# Binding an (S)-ureidoglycine aminohydrolase cupin domain-containing protein with an antibody Fv

Target, a flowering-plant protein: MATITMTPPWSSFSMKSSSREHKNSGSCSRLCQSIKAMRIEKPLEELYNVRVERNVSKERLAELGVSKWSVWKTGKCKLPWDWHVDQLVYIEEGEVRVVPEGSERFMRFVAGDLVRYPKWFEADLWFNDFYQERYKFRAYGDD

Starting Fv: VH: QITLKESGPTLVKPTQTLTLTCTFSGFSLWDNDDTFSWIRQPPGKALEWLASINDDDSKFYNPSLKSRLTVTKDTSKNQVVLTMTNMDPVDTATYYCAREEFFTFEYWGQGTLVTVSS VL: DIQMTQSPSSLSTSVGDRVTITCRASQDIDIDLAWYQQKPGKAPKLLIYDASKLQSGVASRFSGSGSGTDFTFTISSLQPEDVATYFCQQSYTLLYTFGQGTKLEIK

In silico complex, binder last:
Amino acid sequence: MATITMTPPWSSFSMKSSSREHKNSGSCSRLCQSIKAMRIEKPLEELYNVRVERNVSKERLAELGVSKWSVWKTGKCKLPWDWHVDQLVYIEEGEVRVVPEGSERFMRFVAGDLVRYPKWFEADLWFNDFYQERYKFRAYGDD
Amino acid sequence: QITLKESGPTLVKPTQTLTLTCTFSGFSLWDNDDTFSWIRQPPGKALEWLASINDDDSKFYNPSLKSRLTVTKDTSKNQVVLTMTNMDPVDTATYYCAREEFFTFEYWGQGTLVTVSS
Amino acid sequence: DIQMTQSPSSLSTSVGDRVTITCRASQDIDIDLAWYQQKPGKAPKLLIYDASKLQSGVASRFSGSGSGTDFTFTISSLQPEDVATYFCQQSYTLLYTFGQGTKLEIK
């Protein structure tokens, strides 16, 4: 039983934690209640334009060339994250919970999921155990 | 070893403002996360979550109590402070400080009983 | 907000018996549910998270199941040290709510 500790230094993501305070909704209780009512009507992924394919087949992975994508691993941690380009992620092992900036909810992605995070998305990523993904950054218009 | 300890007055009069301090140390293996919450429990009754404060100073409040609550964090003193205005006898409870780990509360202080009476 | 309703409110049974406690959410909360044990005068102790996953260091006689709105907590063989109040907690939203609790006693 090995615990994966420490934030890996290898991440290519830009971390931008200082700009997040302006998205804090703690002082607008009426607005927060309205937002909760509206959230009941839409999936969180759709609201933040995060696209997911669940239980992706080996044929689909081969089609995309996922075996040649970069690998990223982590253990139990929380990482603030912002995307400066679109990113495709295939989760090989583990689970991530993604709390969008300003959200009172999270998205859950697990092994077998293919996720596309859009440019300018900001979130805290939570990992409770070993996690491994393959990823590819997409230059705008090249894909 | 995470430890948390609540401190503050144990007796408060109706209409007064309660200020409780949670002093913490010995953080978990989670490098980037210092999320702390206040949770209360009236004698013989259910737990009620009050407020949380994250490492980036984002705050969440129980909607039914939001107008009365303020939570702040002073990392230089390893403290989280809860302020609750306009106290009433129904607010008599044991107040806990807790640390959130992966959306659950694994580490709790011992709690402090606050009695609201004239 | 999401209401969590437990049943029964209290339960008295014998050492060695199987204990079952239920928790119902007022809306679909997927598997985002935890179970806690609280002994008199003490803070709660986390037992189960994600509806069915056992917290590290917790005895294997404790288990959980369910998804959506209906969840079950089970003690397979009640021990004397299990006398406590048991609570569920939803984490589908970061505005956490708890069940009202089930008081477990031994005959």

The site spans target strands carrying Lys78, Arg97, Val99, Arg108, Asp124 and Trp126, and loops carrying Lys76, Glu101, Glu104, Arg105, Phe106 and Asn128. Heavy-chain Phe102 and Phe103 rest against target Arg97 and Trp126. Salt bridges join heavy-chain Asp55 and Glu101 to target Lys78 and Lys76, and light-chain aspartates to target Arg97 and Arg108.

Numbering runs sequentially along each chain and follows no antibody scheme. All structures and binding effects here come from computation rather than experiment. Each design is made from, and compared with, the current lead, initially the starting Fv.

## The heavy-chain loops around target Lys78 and Asp124

Carrying heavy-chain Lys59Pro, the Fv is predicted to bind about as well as the current lead. Neither side chain at this CDR-H2 position keeps a contact with the target. The pose shifts, moving heavy-chain Asp56 away from the like charge of target Asp124 but also taking light-chain Asp32 off target Phe106. These changes may offset each other, and the edit is not kept.

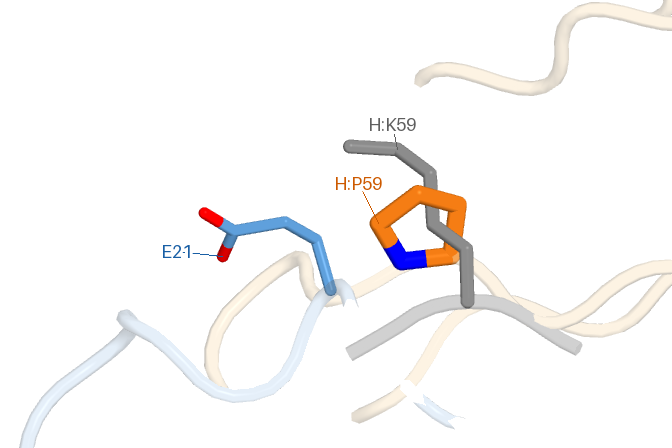
Heavy-chain Lys59Pro near target Glu21, with the old binder overlaid on the new pose, the old side chain gray, the new one orange and the target blue. Only one of the repeated predictions is pictured each time, with dashes for its possible hydrogen bonds; the text goes by what most predictions agree on, which may be fewer bonds.

In the variant with heavy-chain Trp30Glu and Asn32Asp, the modelled interaction is preserved. Within CDR-H1, Trp30 grazes target Lys76, while Asn32 lies against target Lys78 and hydrogen-bonds to its backbone. The pose shifts and neither acidic replacement finds a lasting partner, suggesting that the original contacts are dispensable. The current lead stands.

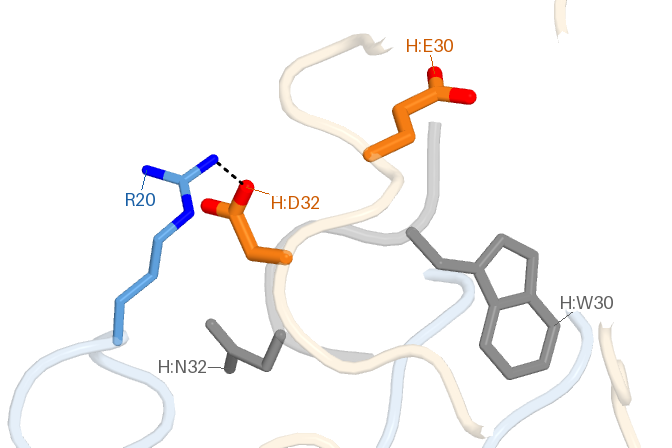
Heavy-chain Trp30Glu and Asn32Asp with target Arg20, the old binder overlaid on the new pose.

The variant with heavy-chain Asp55Asn and Asp57Ser shows poorer predicted binding and is set aside. These edits neutralize CDR-H2 residues with different roles: Asp55 forms a salt bridge with target Lys78, whereas Asp57 only brushes target Asn24. Losing the bridge is a plausible cause, but the variant cannot be placed reliably on the target, and neither edit is tested alone.

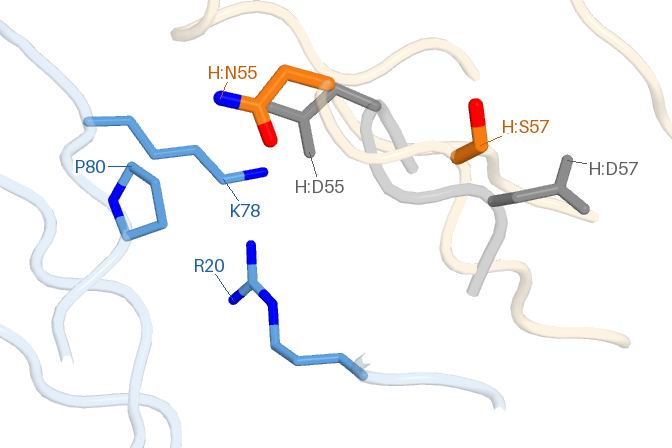
Heavy-chain Asp55Asn and Asp57Ser with target Arg20, Lys78 and Pro80.

Following heavy-chain Asp56Lys and light-chain Tyr49Thr, the complex shows essentially unchanged computed binding. Lys56 replaces a like-charge approach to target Asp124 with salt bridges to target Glu101 and Asp124. However, framework Thr49 gives up the tyrosine's faint contact with target Asn128, and heavy-chain Phe60 leaves target Glu104. Better charge pairing thus need not bring a net gain, and neither edit is carried forward.

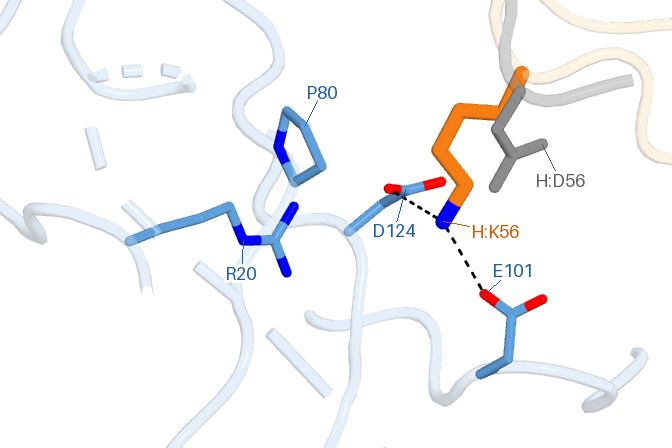
Heavy-chain Asp56Lys with target Arg20, Pro80, Glu101 and Asp124.

## The surface around target Trp126

The binder is altered by heavy-chain Glu101Tyr, and its predicted grip stays much as it was. This CDR-H3 glutamate forms a salt bridge with target Lys76. Tyrosine instead lies against target Lys76, Cys77 and Trp126 and hydrogen-bonds to the backbone of Cys77 and Phe127. The pose shifts, separating heavy-chain Asp56 from target Asp124 and heavy-chain Phe60 from target Glu104. The exchange appears roughly even, and the glutamate stays.

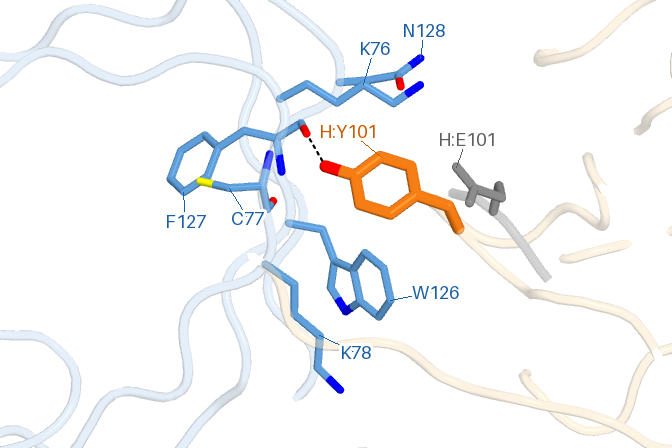
Heavy-chain Glu101Tyr with target Lys76, Cys77, Trp126 and Phe127.

Carrying heavy-chain Asn54Trp, the Fv is predicted to be a far stronger binder than the current lead. The CDR-H2 asparagine scarcely reaches target Lys78, whereas tryptophan spreads across Lys78, Val99, Asp124 and Trp126. Its broad indole ring probably buries nonpolar surface that asparagine leaves uncovered, including the hydrocarbon stem of the lysine. This design becomes the current lead.

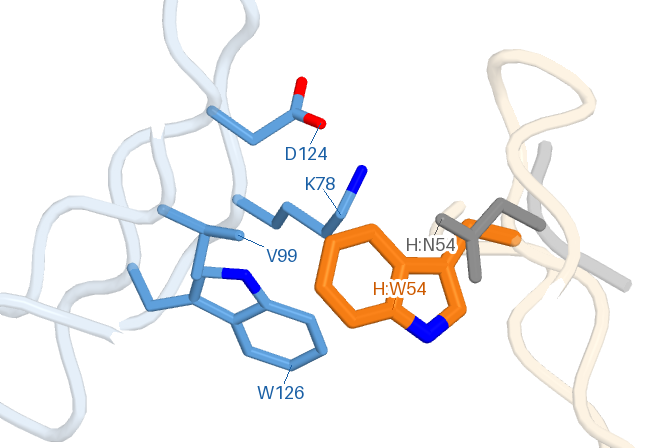
Heavy-chain Asn54Trp with target Lys78, Val99, Asp124 and Trp126.

## CDR-L3 and the heavy-chain aromatic contacts

In the light-chain Tyr92Lys variant, the computed interaction is about as strong as before. The CDR-L3 tyrosine rests on target Arg105 and hydrogen-bonds to it, while lysine merely skims target Phe106. Heavy-chain Asp33 also loses its contact with target Lys78. The contacts do not explain why these losses cost so little, and Tyr92 is retained.

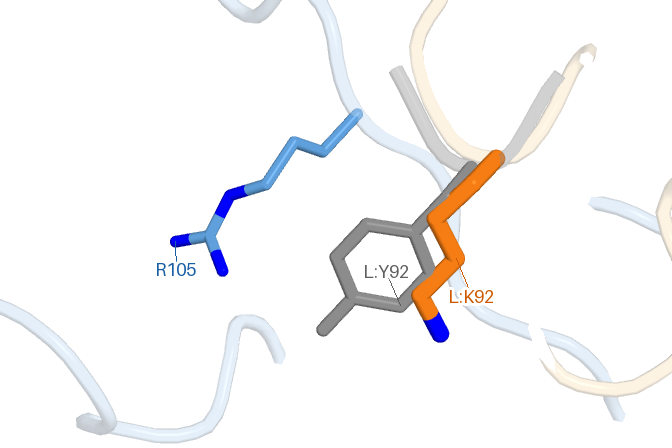
Light-chain Tyr92Lys with target Arg105.

The variant with heavy-chain Thr35Trp and Trp54Phe shows much poorer predicted binding. In the current lead, Thr35 of CDR-H1 sits against target Trp126, part of the patch that heavy-chain Trp54 covers. The variant has no dependable pose. Tryptophan at position 35 may crowd this patch, and phenylalanine at 54 may cover less of it, but their effects cannot be separated. Both edits are dropped.

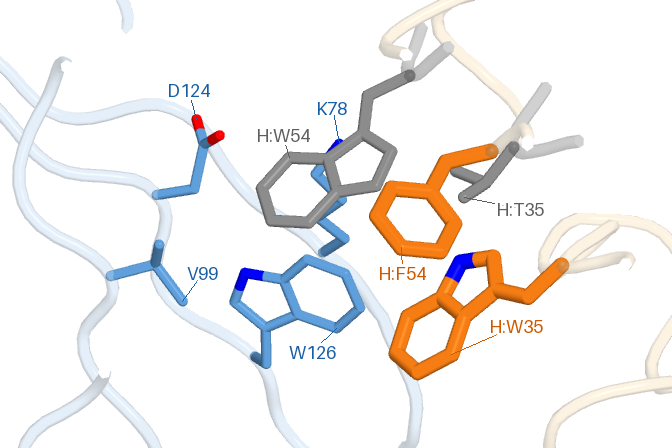
Heavy-chain Thr35Trp and Trp54Phe with target Lys78, Val99, Asp124 and Trp126.

Following light-chain Ser91Glu, the modelled complex shows severely impaired binding. The CDR-L3 serine makes only glancing contact with target Phe106, and glutamate gains a salt bridge with target Arg97, so the contacts alone do not account for the result. Arg97 already pairs with light-chain Asp50 and lies against the CDR-H3 phenylalanines. Stripping water from another carboxylate there may cost more than the bridge returns. Serine stays.

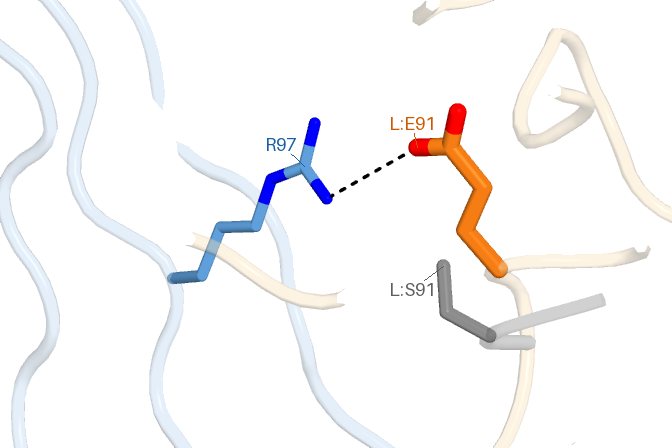
Light-chain Ser91Glu with target Arg97.

The binder is altered by heavy-chain Phe102Ser, and its predicted grip is greatly loosened. The CDR-H3 phenylalanine nestles against target Arg97, Trp126, Phe127 and Asn128. With serine, no trustworthy placement emerges. A small polar side chain presumably cannot replace the ring's broad contact, and the current lead keeps Phe102.

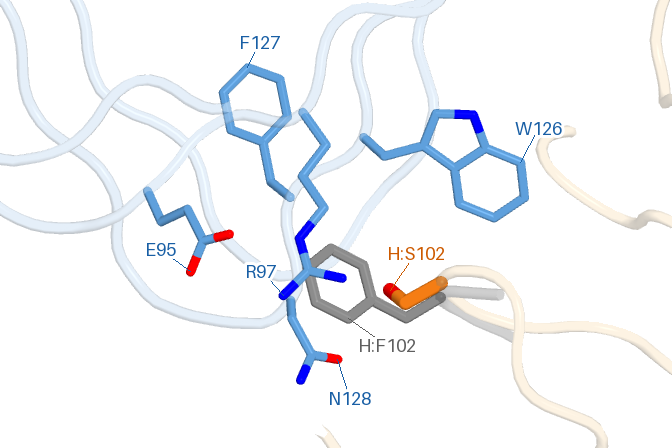
Heavy-chain Phe102Ser, overlaid on the earlier design's pose, with target Arg97, Trp126, Phe127 and Asn128.

## The borders of the aromatic contacts

Carrying heavy-chain Asp33Gln and Thr35Ser, the Fv is expected to be a stronger binder than the current lead. In CDR-H1, Gln33 lies against target Lys78 as the aspartate does, while Ser35 trades threonine's packing against target Trp126 for a light touch on Lys78 and Trp126. Nearby, heavy-chain Asp55 now presses against target Lys78, and heavy-chain Asp56 gains a salt bridge to it. The edits may let CDR-H2 settle around this lysine, although neither can take the credit alone. Both enter the current lead.

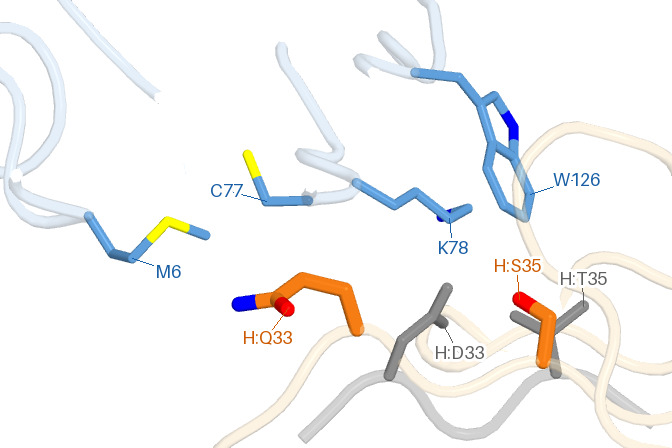
Heavy-chain Asp33Gln and Thr35Ser with target Met6, Cys77, Lys78 and Trp126.

In the light-chain Tyr49Trp variant, the predicted interaction is about the same. Either aromatic residue at this framework position only grazes target Asn128, so the larger ring apparently finds nothing more to cover. Tyrosine is kept.

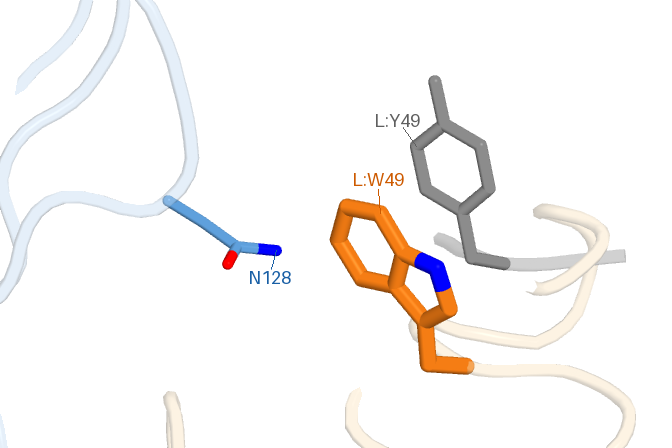
Light-chain Tyr49Trp with target Asn128.

The heavy-chain Ser35Ile variant shows poorer computed binding. Isoleucine meets target Lys78 and Trp126 more fully than serine does, and light-chain Thr93 gains contact with target Arg105. Yet target Lys78 loses its packing with heavy-chain Asp55 and its bridge to heavy-chain Asp56, and heavy-chain Glu101 no longer lies against target Lys76. Bulk at position 35 seems to disturb neighbouring interactions, which fits the threonine and tryptophan designs too. Ser35 remains.

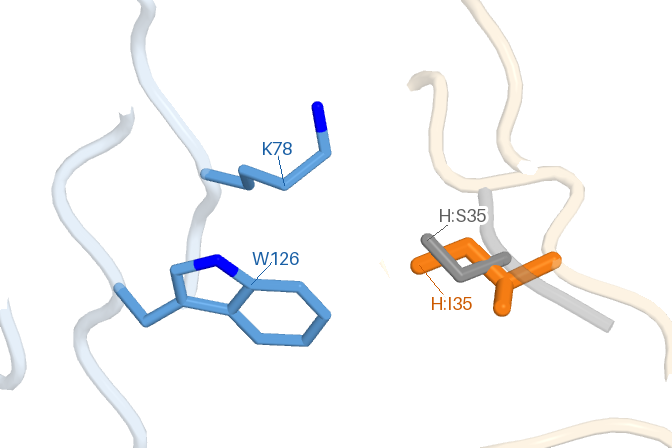
Heavy-chain Ser35Ile with target Lys78 and Trp126.

Following heavy-chain Ser58Lys, the complex shows improved predicted binding, and the edit is kept. The CDR-H2 serine hydrogen-bonds to target Asp124. Lysine extends along target Glu101 and forms salt bridges with both Glu101 and Asp124, probably because it has the reach and charge this acidic patch needs. Heavy-chain Lys56 finds the same partners without net gain, though in a different background and alongside another edit. Position 58 may be the better home for the charge because it leaves Asp56 paired with target Lys78.

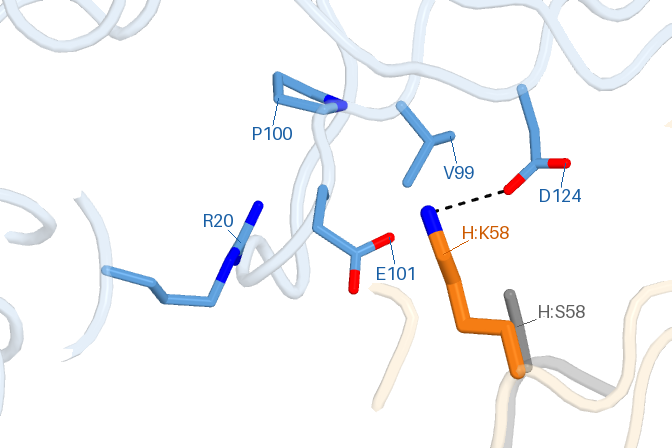
Heavy-chain Ser58Lys with target Val99, Pro100, Glu101 and Asp124.

## The whole interface

The best design overall carries heavy-chain Asp33Gln, Thr35Ser, Asn54Trp and Ser58Lys, with the light chain unchanged. It is predicted to bind far better than the starting Fv, through a confidently modelled interface.

Final Fv: VH: QITLKESGPTLVKPTQTLTLTCTFSGFSLWDNQDSFSWIRQPPGKALEWLASIWDDDKKFYNPSLKSRLTVTKDTSKNQVVLTMTNMDPVDTATYYCAREEFFTFEYWGQGTLVTVSS VL: DIQMTQSPSSLSTSVGDRVTITCRASQDIDIDLAWYQQKPGKAPKLLIYDASKLQSGVASRFSGSGSGTDFTFTISSLQPEDVATYFCQQSYTLLYTFGQGTKLEIK

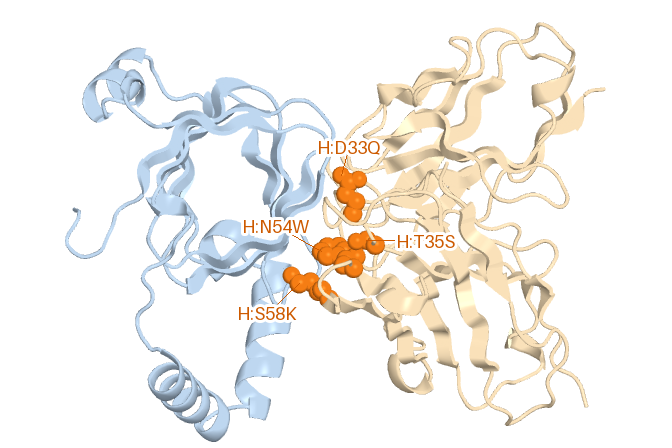
The final complex, with the target pale blue, the binder pale orange and side chains that differ from the start shown as orange spheres.

The predictions favor large aromatic side chains over target Arg97, Val99 and Trp126. Heavy-chain Trp54 and Phe102 have the clearest support, while Phe103 shares this surface but is untested. Around them, complementary charge is favored: heavy-chain aspartates at 55 and 56 for target Lys78, and lysine at 58 for target Glu101 and Asp124. Light-chain Asp30, Asp32 and Asp50, also untested, pair with target Arg108 or Arg97. Heavy-chain position 35 does best as a small serine, accompanied here by Gln33.

The changes to avoid, by the same predictions, are added bulk at heavy-chain 35, loss of the ring at heavy-chain 102, joint removal of the acids at heavy-chain 55 and 57, and glutamate at light-chain 91. A new contact is most promising when it leaves the existing aromatic packing and salt bridges in place.